# Designing a minibinder against a fungal N-terminal domain protein from Chaetomiaceae

The very last residue of this target is a tryptophan, and it sits in the middle of the surface a binder has to cover. A bulky aromatic ring at a chain end is an unusual anchor, flat and greasy with one polar edge. The target is the Fungal N-terminal domain-containing protein from Chaetomiaceae, and the binder is a three-helix minibinder of 91 residues. Every structure and every binding outcome below comes from a prediction model; nothing was measured in a lab.

Target sequence: MDPFSIATGILGLLGTAATVIKFLDTVKSTLKDAPRTVAWALAEVDDVHSAITRLHGLFEHIDSIPEDARALVTVQDAAVTVSELVTSFDDLVDVLKPFGLLDPALMTTWDKAKWARRQDDVAKVIMRIQTRKASLTLMLNIFQW

Starting design: SDREASALIRRLRRSGDAKKVRRFIRATKRNIRSIEETLDFFAEFESDDDDDEQVEANKRTLRALKKFLKALEDALDEVDDSADDYAAAAQ

Structure prediction before any mutation:
Amino acid sequence: MDPFSIATGILGLLGTAATVIKFLDTVKSTLKDAPRTVAWALAEVDDVHSAITRLHGLFEHIDSIPEDARALVTVQDAAVTVSELVTSFDDLVDVLKPFGLLDPALMTTWDKAKWARRQDDVAKVIMRIQTRKASLTLMLNIFQW
Amino acid sequence: SDREASALIRRLRRSGDAKKVRRFIRATKRNIRSIEETLDFFAEFESDDDDDEQVEANKRTLRALKKFLKALEDALDEVDDSADDYAAAAQ
Repeated sequence: MDPFSIATGILGLLGTAATVIKFLDTVKSTLKDAPRTVAWALAEVDDVHSAITRLHGLFEHIDSIPEDARALVTVQDAAVTVSELVTSFDDLVDVLKPFGLLDPALMTTWDKAKWARRQDDVAKVIMRIQTRKASLTLMLNIFQW
Repeated sequence: SDREASALIRRLRRSGDAKKVRRFIRATKRNIRSIEETLDFFAEFESDDDDDEQVEANKRTLRALKKFLKALEDALDEVDDSADDYAAAAQ
């Protein structure tokens, strides 16, 4: 992935993560006794969105990154992590579509029993995002030496 | 990767900067706690998917983070021993 593709991927991630956050927040605030997995998923995506926001800021000011920090973490390492996050967020969108992510009409008939049957699929995608977040946060701390 | 982690640990040791080492320790502990809480949270669902590939991937990440944390803590002890030696000599 070249630098232009990394920047495009970061912007796409920010948009997708914000959409997922808005959706999960709406589910959490609309339902009485929303499933705990909804609150958990919201917290995790919000955390990743914050990390991606930091990455975006660093890439906008790439001349601020110390030369010796760039020797520890290559642009290719960042590209791999961004690419894996893009794939994971695409999967997250797919598993959340049946619950109204892209269709507000589905929110009026939001189905807790359907969520209980499918929440394992959502959780596994978010777990995959967590492993990439761990790599991302390490890279960010190296870049901010 | 293990090579990149080792290079970072060597660089932190050379820096002698306990504040930097503590920053990496805190970040690593946060990631460990996040993954542990997730694994504990989903253990409550009594799933018989205990050998699921994603669950195992998270467990591998957790083990790698704990190994990295140990290396960071060893590096911190090394830096603190130098500071303690100086403080003891100043008494």

In the starting model, that tryptophan, Trp145, is touched by the binder's Leu8, Arg11 and Leu12 on helix 1 and by Lys20 and Phe24 on helix 2. Farther along helix 2, the binder's Phe41, Phe42 and Phe45 cover the target's Thr37 and Trp40. Helix 3 lies over the target's Met127, Thr131 and Leu138. The target also shows charge: Asp68 and Asp77 near helix 1, Arg36 and Glu44 near helix 2, and Asp120 and Lys124 near the loop after it. The starting design is the first running best, and each mutant below is built on the running best of its moment.

1. The first mutant combines K20M and E44L, both on helix 2. Given K20M + E44L, the model would expect binding that is diminished. Met20 still packs against the target's Trp145, as Lys20 did. Glu44 had formed a salt bridge with the target's Arg36, and Leu44 finds no steady partner. An uncharged side chain cannot answer an arginine, which may be part of the loss, though the two substitutions are not separated. Both are dropped.

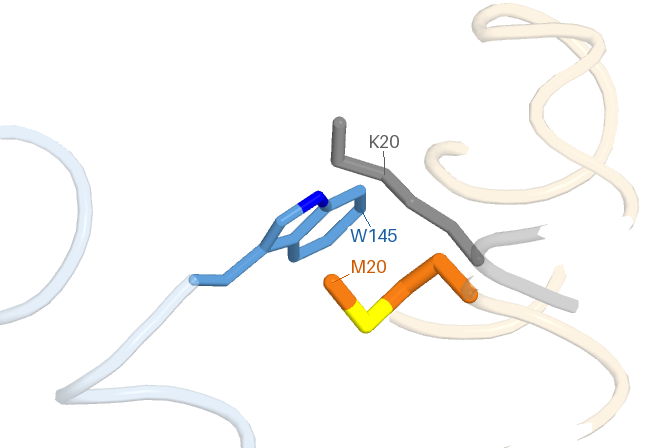
K20M beside the target's Trp145, with the old side chain in gray, the new one in orange and the target in blue. Dashes in these pictures mark polar contacts in a single prediction; the text goes by what most predictions agree on, which may be fewer bonds.

2. The next mutant joins E44Y on helix 2 with N58K and F68Q on helix 3. After E44Y + N58K + F68Q, the predicted affinity for the target is much lower. In the running best, Glu44 pairs with the target's Arg36, Asn58 packs on Met127 and hydrogen-bonds to Gln130, and Phe68 packs on Leu138. The model cannot place this mutant reliably, so there are no new contacts to read and the blame cannot be divided. The running best stays as it was.

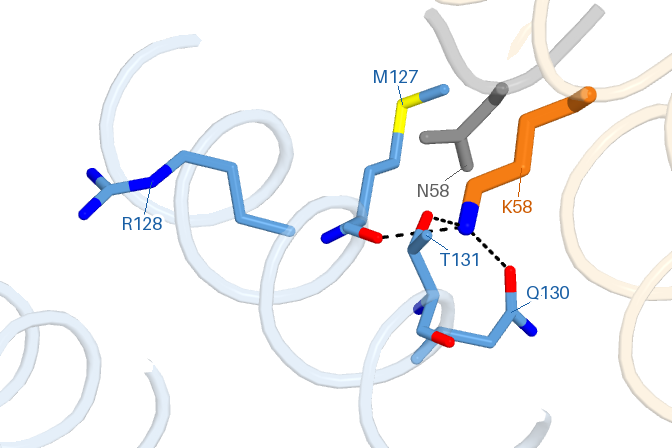
N58K near the target's Met127, Arg128, Gln130 and Thr131.

3. This mutant carries E4M on helix 1 with F41N and F42Y on helix 2. Predicted affinity for the E4M + F41N + F42Y variant goes up. Glu4 had sat close to the target's Asp77, two negative charges together; Met4 packs instead on Leu138, Met139 and Ile142. Asn41 keeps only Trp40 of the three residues Phe41 touched. Tyr42 still packs on Ala123 and Met127, and adds packing and a hydrogen bond to Asp120. Relief of the charge clash at position 4 probably helps, but the three came together. All are carried forward.

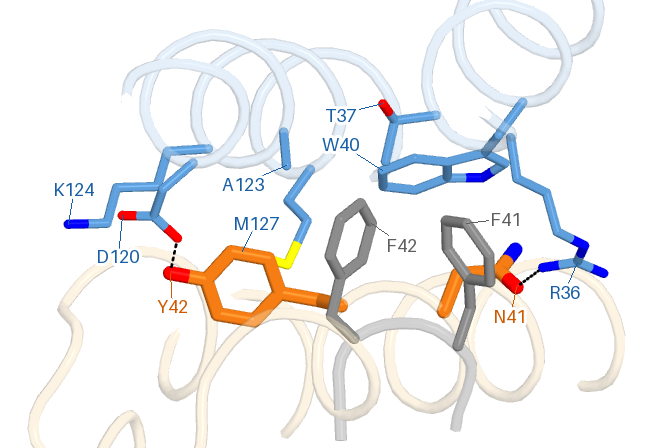
F41N and F42Y around the target's Arg36, Thr37, Trp40, Asp120, Ala123, Lys124 and Met127.

4. Three helix 2 substitutions follow: R23I, A27V and Y42M. Binding to the target is what is examined for the R23I + A27V + Y42M variant, and the predicted result is a loss relative to the running best. Arg23's side chain had hydrogen-bonded to the backbone of the target's Asn141, and Ile23 only grazes that residue. Val27 packs on Thr137. Met42 keeps Met127 but gives up Asp120 and Ala123. Neither new side chain at 23 or 42 can replace the lost hydrogen bond, a likely contributor. None of the three is kept.

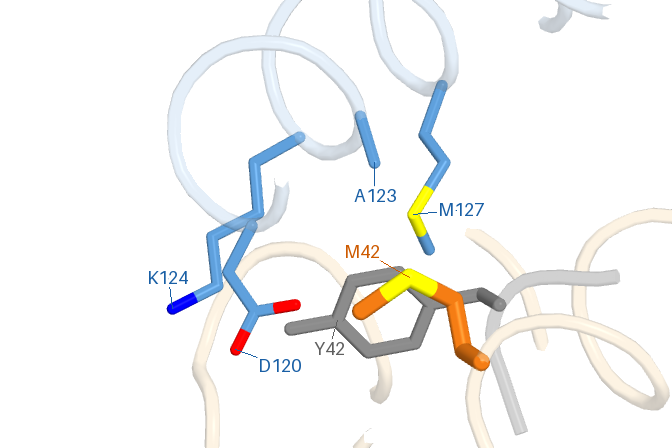
Y42M near the target's Asp120, Ala123, Lys124 and Met127.

5. The next mutant brings together L12I on helix 1 with K20H and S34I on helix 2. For L12I + K20H + S34I, predicted binding to the target is far lower. Before the change, Leu12 and Lys20 both pack on the target's Trp145, Lys20 also hydrogen-bonds to that residue's backbone, and Ser34 hydrogen-bonds to Gln130 and Lys133. The mutant has no trustworthy modelled position on the target, so the contacts cannot say which substitution matters most. The running best is unchanged.

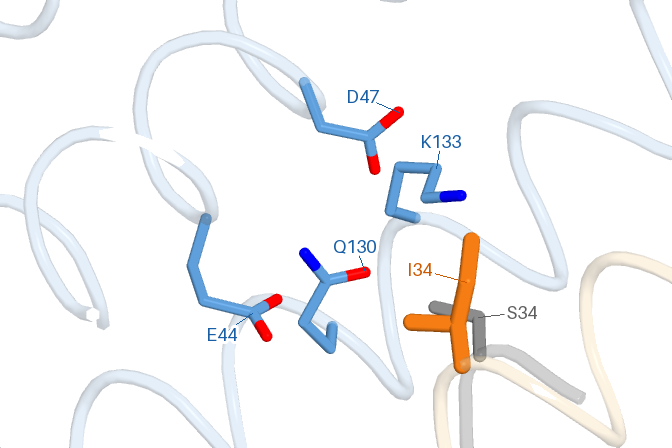
S34I near the target's Glu44, Asp47, Gln130 and Lys133.

6. Here S34A and Y42L on helix 2 are paired with V55G on helix 3. Given S34A + Y42L + V55G, the model would expect binding that is severely diminished. Ala34 reaches Gln130 only through its own backbone, and the link to Lys133 is gone. Leu42 holds Met127 but loses the target's Asp120 and Ala123. Gly55 scarcely meets Met127, where Val55 had packed. All three side chains shrink or lose polar groups, so a thinner interface is a reasonable guess, with no way to rank the three. All are set aside.

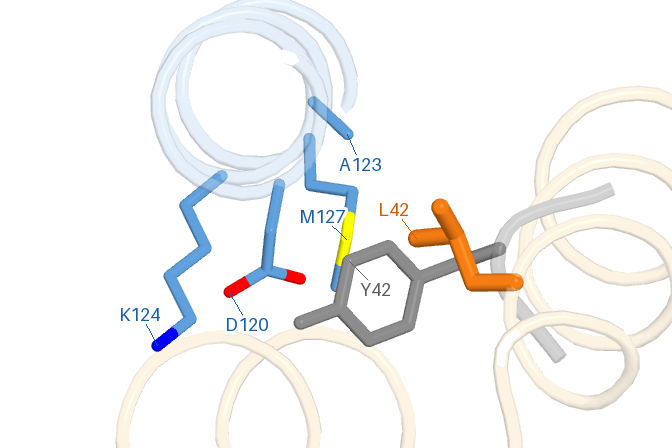
Y42L near the target's Asp120, Ala123, Lys124 and Met127.

7. This mutant has A7R on helix 1, T38S on helix 2 and Q54P at the start of helix 3. After A7R + T38S + Q54P, the predicted affinity for the target is higher. Ala7 had hardly met the target's Leu72; Arg7 packs on it, and its side chain hydrogen-bonds to Leu72's backbone. Ser38 keeps the hydrogen bonds to Glu44 and Gln130 while giving up packing on Trp40 and Met127. Pro54 holds Lys124 and Arg128 but not Met127. The longer reach of arginine is the clearest gain, though it is not tested alone. All three are carried forward.

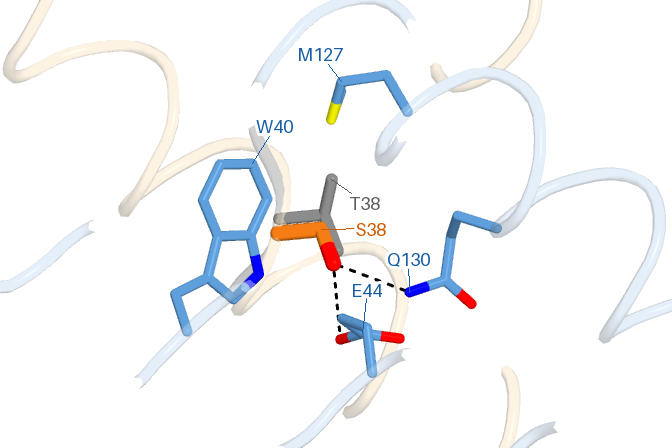
T38S near the target's Trp40, Glu44, Met127 and Gln130.

8. Two helix 3 substitutions come next, N58L and L65F. Predicted affinity for the N58L + L65F variant goes up. Asn58 had packed on Met127, Gln130 and Thr131 and hydrogen-bonded to Met127's backbone. Leu58 packs on Gln130 and Thr131 and makes no hydrogen bond. Leu65 had no steady contact with the target, while Phe65 packs on Ala134. The larger ring at 65 may simply reach a surface that leucine missed, but the pair is not separated. Both join the running best.

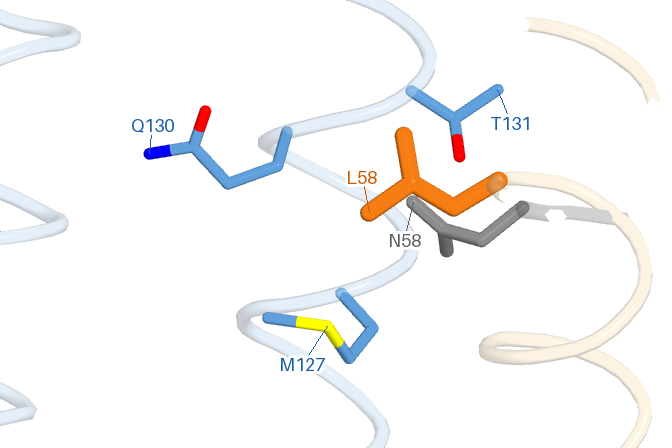
N58L near the target's Met127, Gln130 and Thr131.

9. The next mutant puts R11D on helix 1 together with N31H and N41Y on helix 2. Binding to the target is what is examined for the R11D + N31H + N41Y variant, and the predicted result is a heavy loss relative to the running best. Arg11 had formed a salt bridge with the target's Asp68 and packed on Trp145; Asp11 has neither. His31 trades a hydrogen bond with Thr137 for packing on it. Tyr41 actually gains contacts, with Arg36, Thr37 and Trp40. Placing a negative charge where a positive one met Asp68 is the likeliest harm, but it is not isolated. All three are dropped.

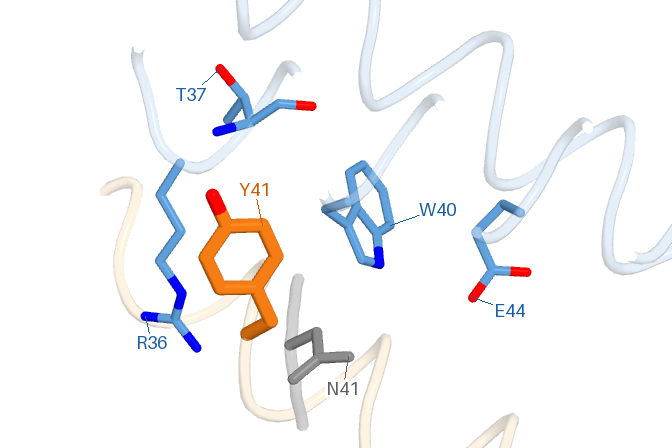
N41Y near the target's Arg36, Thr37, Trp40 and Glu44.

10. A single substitution on helix 3 is tried here, T61Y. For T61Y, predicted binding to the target is far lower. Thr61 had only brushed the target's Thr131 and Ala134, while Tyr61 packs on both and on Ser135. Lys20, on another helix, loses its hydrogen bond to Trp145's backbone. More local contact with a worse outcome suggests that the tyrosine is too bulky here, though the contacts do not prove it. Because T61Y stands alone, the drop belongs to it. Thr61 stays.

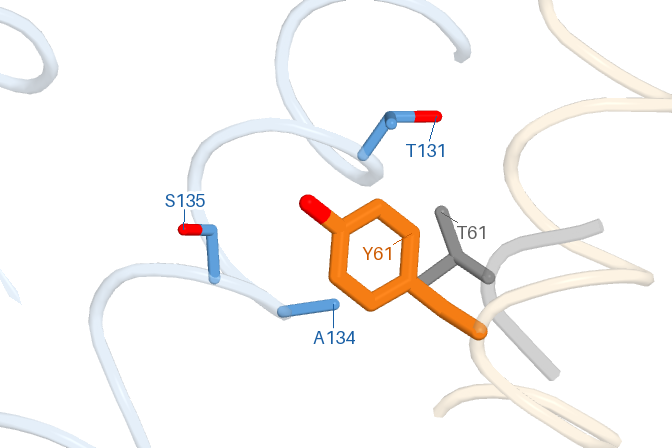
T61Y near the target's Thr131, Ala134 and Ser135.

11. Another single substitution follows, N31I in helix 2. Given N31I, the model would expect binding that is improved. Asn31 had made one hydrogen bond, to the target's Thr137. Ile31 gives that up and packs on Ala134, Thr137 and Leu138. Arg23 also regains its hydrogen bond to Asn141's backbone, and Leu58 picks up Met127. A greasy side chain probably suits this mostly nonpolar patch better than a polar one, and here the gain can be credited to one substitution. Ile31 is carried forward.

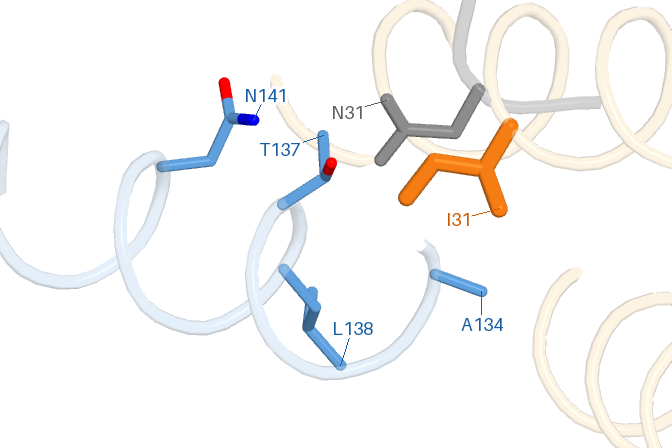
N31I near the target's Ala134, Thr137, Leu138 and Asn141.

12. V55F on helix 3 is tested alone. After V55F, the predicted affinity for the target is about the same. Val55 had barely met the target's Met127, and Phe55 packs on it properly. Arg11 also gains packing on Leu72. The added contact seems to bring no net benefit, and nothing in the interface shows what offsets it. Val55 stays in the running best.

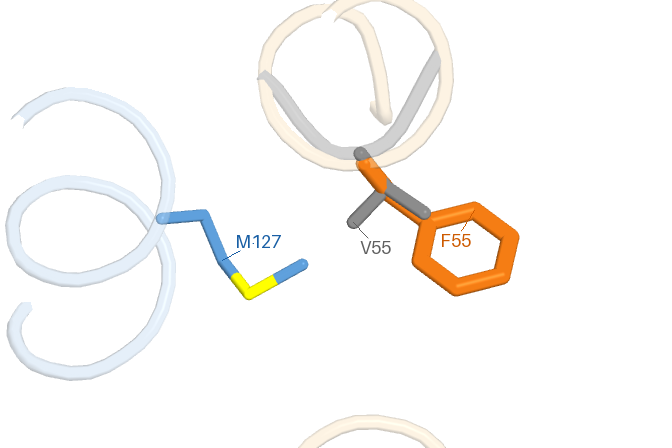
V55F beside the target's Met127.

13. This mutant combines A27V and S34D on helix 2 with Q91D at the end of the chain. Predicted affinity for the A27V + S34D + Q91D variant stays about the same. Val27 packs on the target's Asn141, just as Ala27 did. Ser34 had only loosely approached Gln130 and Lys133, and Asp34 has no steady contact. Residue 91 does not meet the target before or after. With so little altered at these three places, parity is unsurprising. None is adopted.

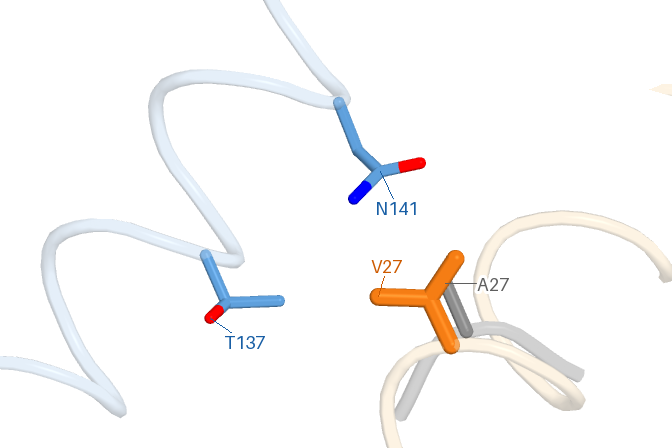
A27V near the target's Thr137 and Asn141.

14. R7P on helix 1 is tried with N41M and F45D on helix 2. Binding to the target is what is examined for the R7P + N41M + F45D variant, and the predicted result is a loss relative to the running best. Arg7 had packed on Leu72, hydrogen-bonded to its backbone and formed a salt bridge with Asp77; Pro7 keeps only a faint touch on Leu72. Met41 packs on Trp40, as Asn41 did. Phe45 had packed on Thr37, Trp40 and Ala123, and Asp45 holds none of them. Lost charge pairing at 7 and lost aromatic packing at 45 are both plausible causes. The running best stands.

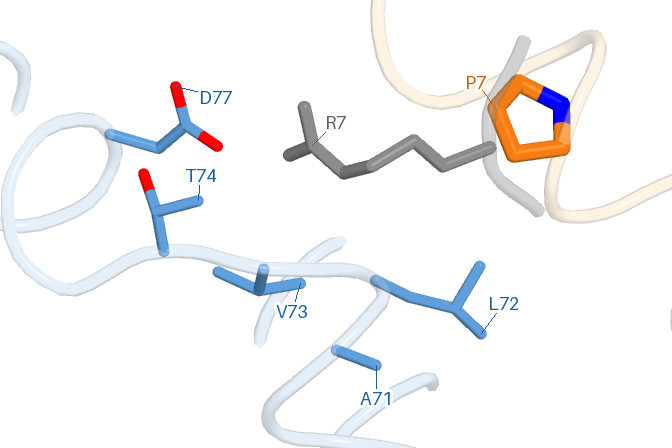
R7P near the target's Ala71, Leu72, Val73, Thr74 and Asp77.

15. A27V returns, this time by itself. For A27V, predicted binding to the target is steady. Valine packs on the target's Asn141, as alanine did. Small shifts appear elsewhere: Phe24 gains Leu138, while Met4 loses Met139 and Phe65 loses Leu138. The slightly larger side chain seems to be tolerated without being rewarded. Ala27 stays.

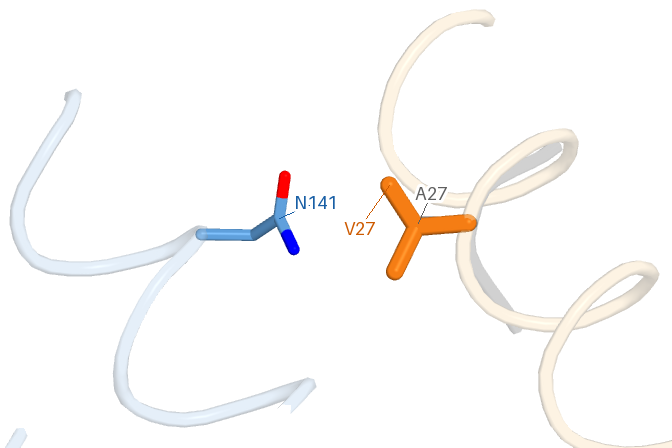
A27V beside the target's Asn141.

16. The next mutant pairs M4S on helix 1 with F24Y on helix 2. Given M4S + F24Y, the model would expect binding that is diminished. Met4 had packed on Val73, Asp77, Leu138, Met139 and Ile142; Ser4 has just a hydrogen bond to Leu72's backbone. Tyr24 keeps all of Phe24's partners, Asn141, Ile142 and Trp145. Arg7 loses its salt bridge with Asp77, and Arg23 its hydrogen bond to Asn141. Serine is too small and polar to fill methionine's place, a likely reason, though tyrosine is not cleared. Both are dropped.

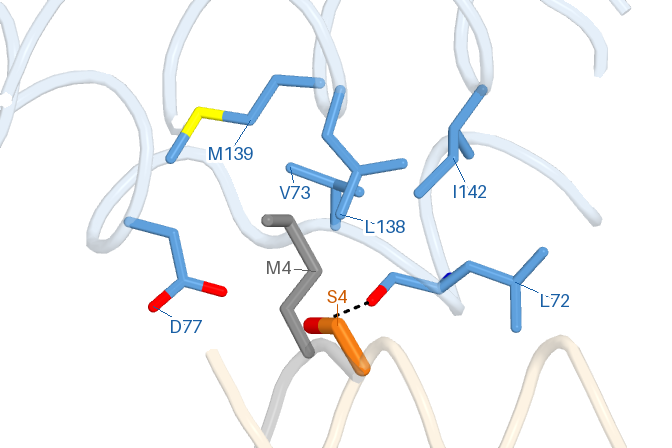
M4S near the target's Leu72, Val73, Asp77, Leu138, Met139 and Ile142.

17. A57E on helix 3 is tested alone. After A57E, the predicted affinity for the target is about the same. Ala57 had only skimmed the target's Thr131, whereas Glu57 packs on it and forms a salt bridge with Arg132. The opposite charges match, yet the new pairing seems to add little overall, and the contacts do not show why. Ala57 stays.

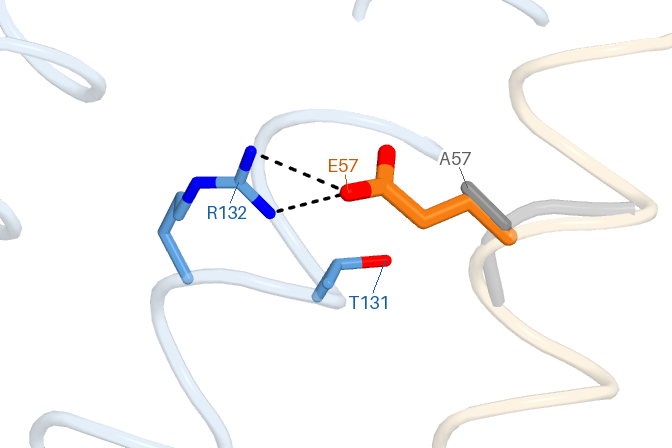
A57E near the target's Thr131 and Arg132.

The overall best is therefore the N31I mutant, which also carries E4M, F41N, F42Y, A7R, T38S, Q54P, N58L and L65F. It is predicted to bind far better than the starting design.

Final design: SDRMASRLIRRLRRSGDAKKVRRFIRATKRIIRSIEESLDNYAEFESDDDDDEPVEALKRTLRAFKKFLKALEDALDEVDDSADDYAAAAQ

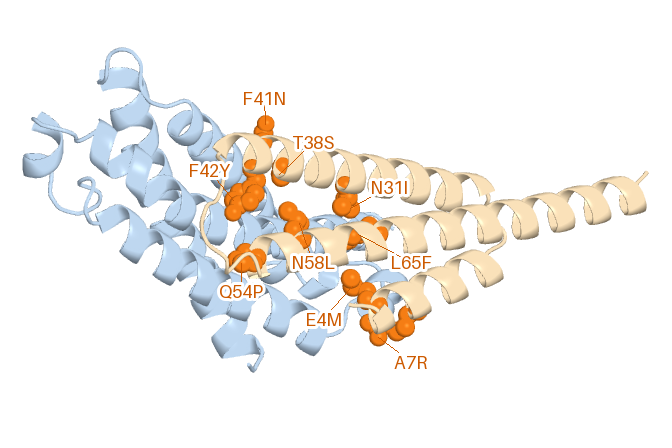
The whole final complex, with the target in pale blue, the binder in pale orange and the side chains that differ from the start as orange spheres.

What does this target want from a binder? The predictions favor a greasy core with charges matched around it. The firmest lessons come from single substitutions: position 31 favors isoleucine over asparagine, against Ala134, Thr137 and Leu138, and position 61 should keep its small threonine rather than a tyrosine. Valine at 27, phenylalanine at 55 and glutamate at 57 are tolerated, with no predicted benefit.

The other lessons come from grouped substitutions and deserve more caution. Around Trp145, the predictions favor keeping Leu12, Lys20 and Phe24, since every mutant that changes one of them does worse. Position 4 appears to want a long greasy side chain, not glutamate beside Asp77 or a small serine. Arginines at 7 and 11 suit the acidic residues Asp77 and Asp68, and Arg23 suits the backbone of Asn141. Glu44 is worth keeping opposite Arg36. Tyrosine at 42 fares better than methionine or leucine, and Phe45 looks worth keeping against Trp40. On helix 3, leucine at 58 and phenylalanine at 65 arrive in a better mutant, and Phe68 is best left in place.

The things to avoid are a negative charge facing Asp68 or Asp77, a lost partner for Arg36, and extra bulk at position 61. Contact alone is a poor guide: Tyr61 touches more of the target than Thr61 does, and its predicted binding is far weaker.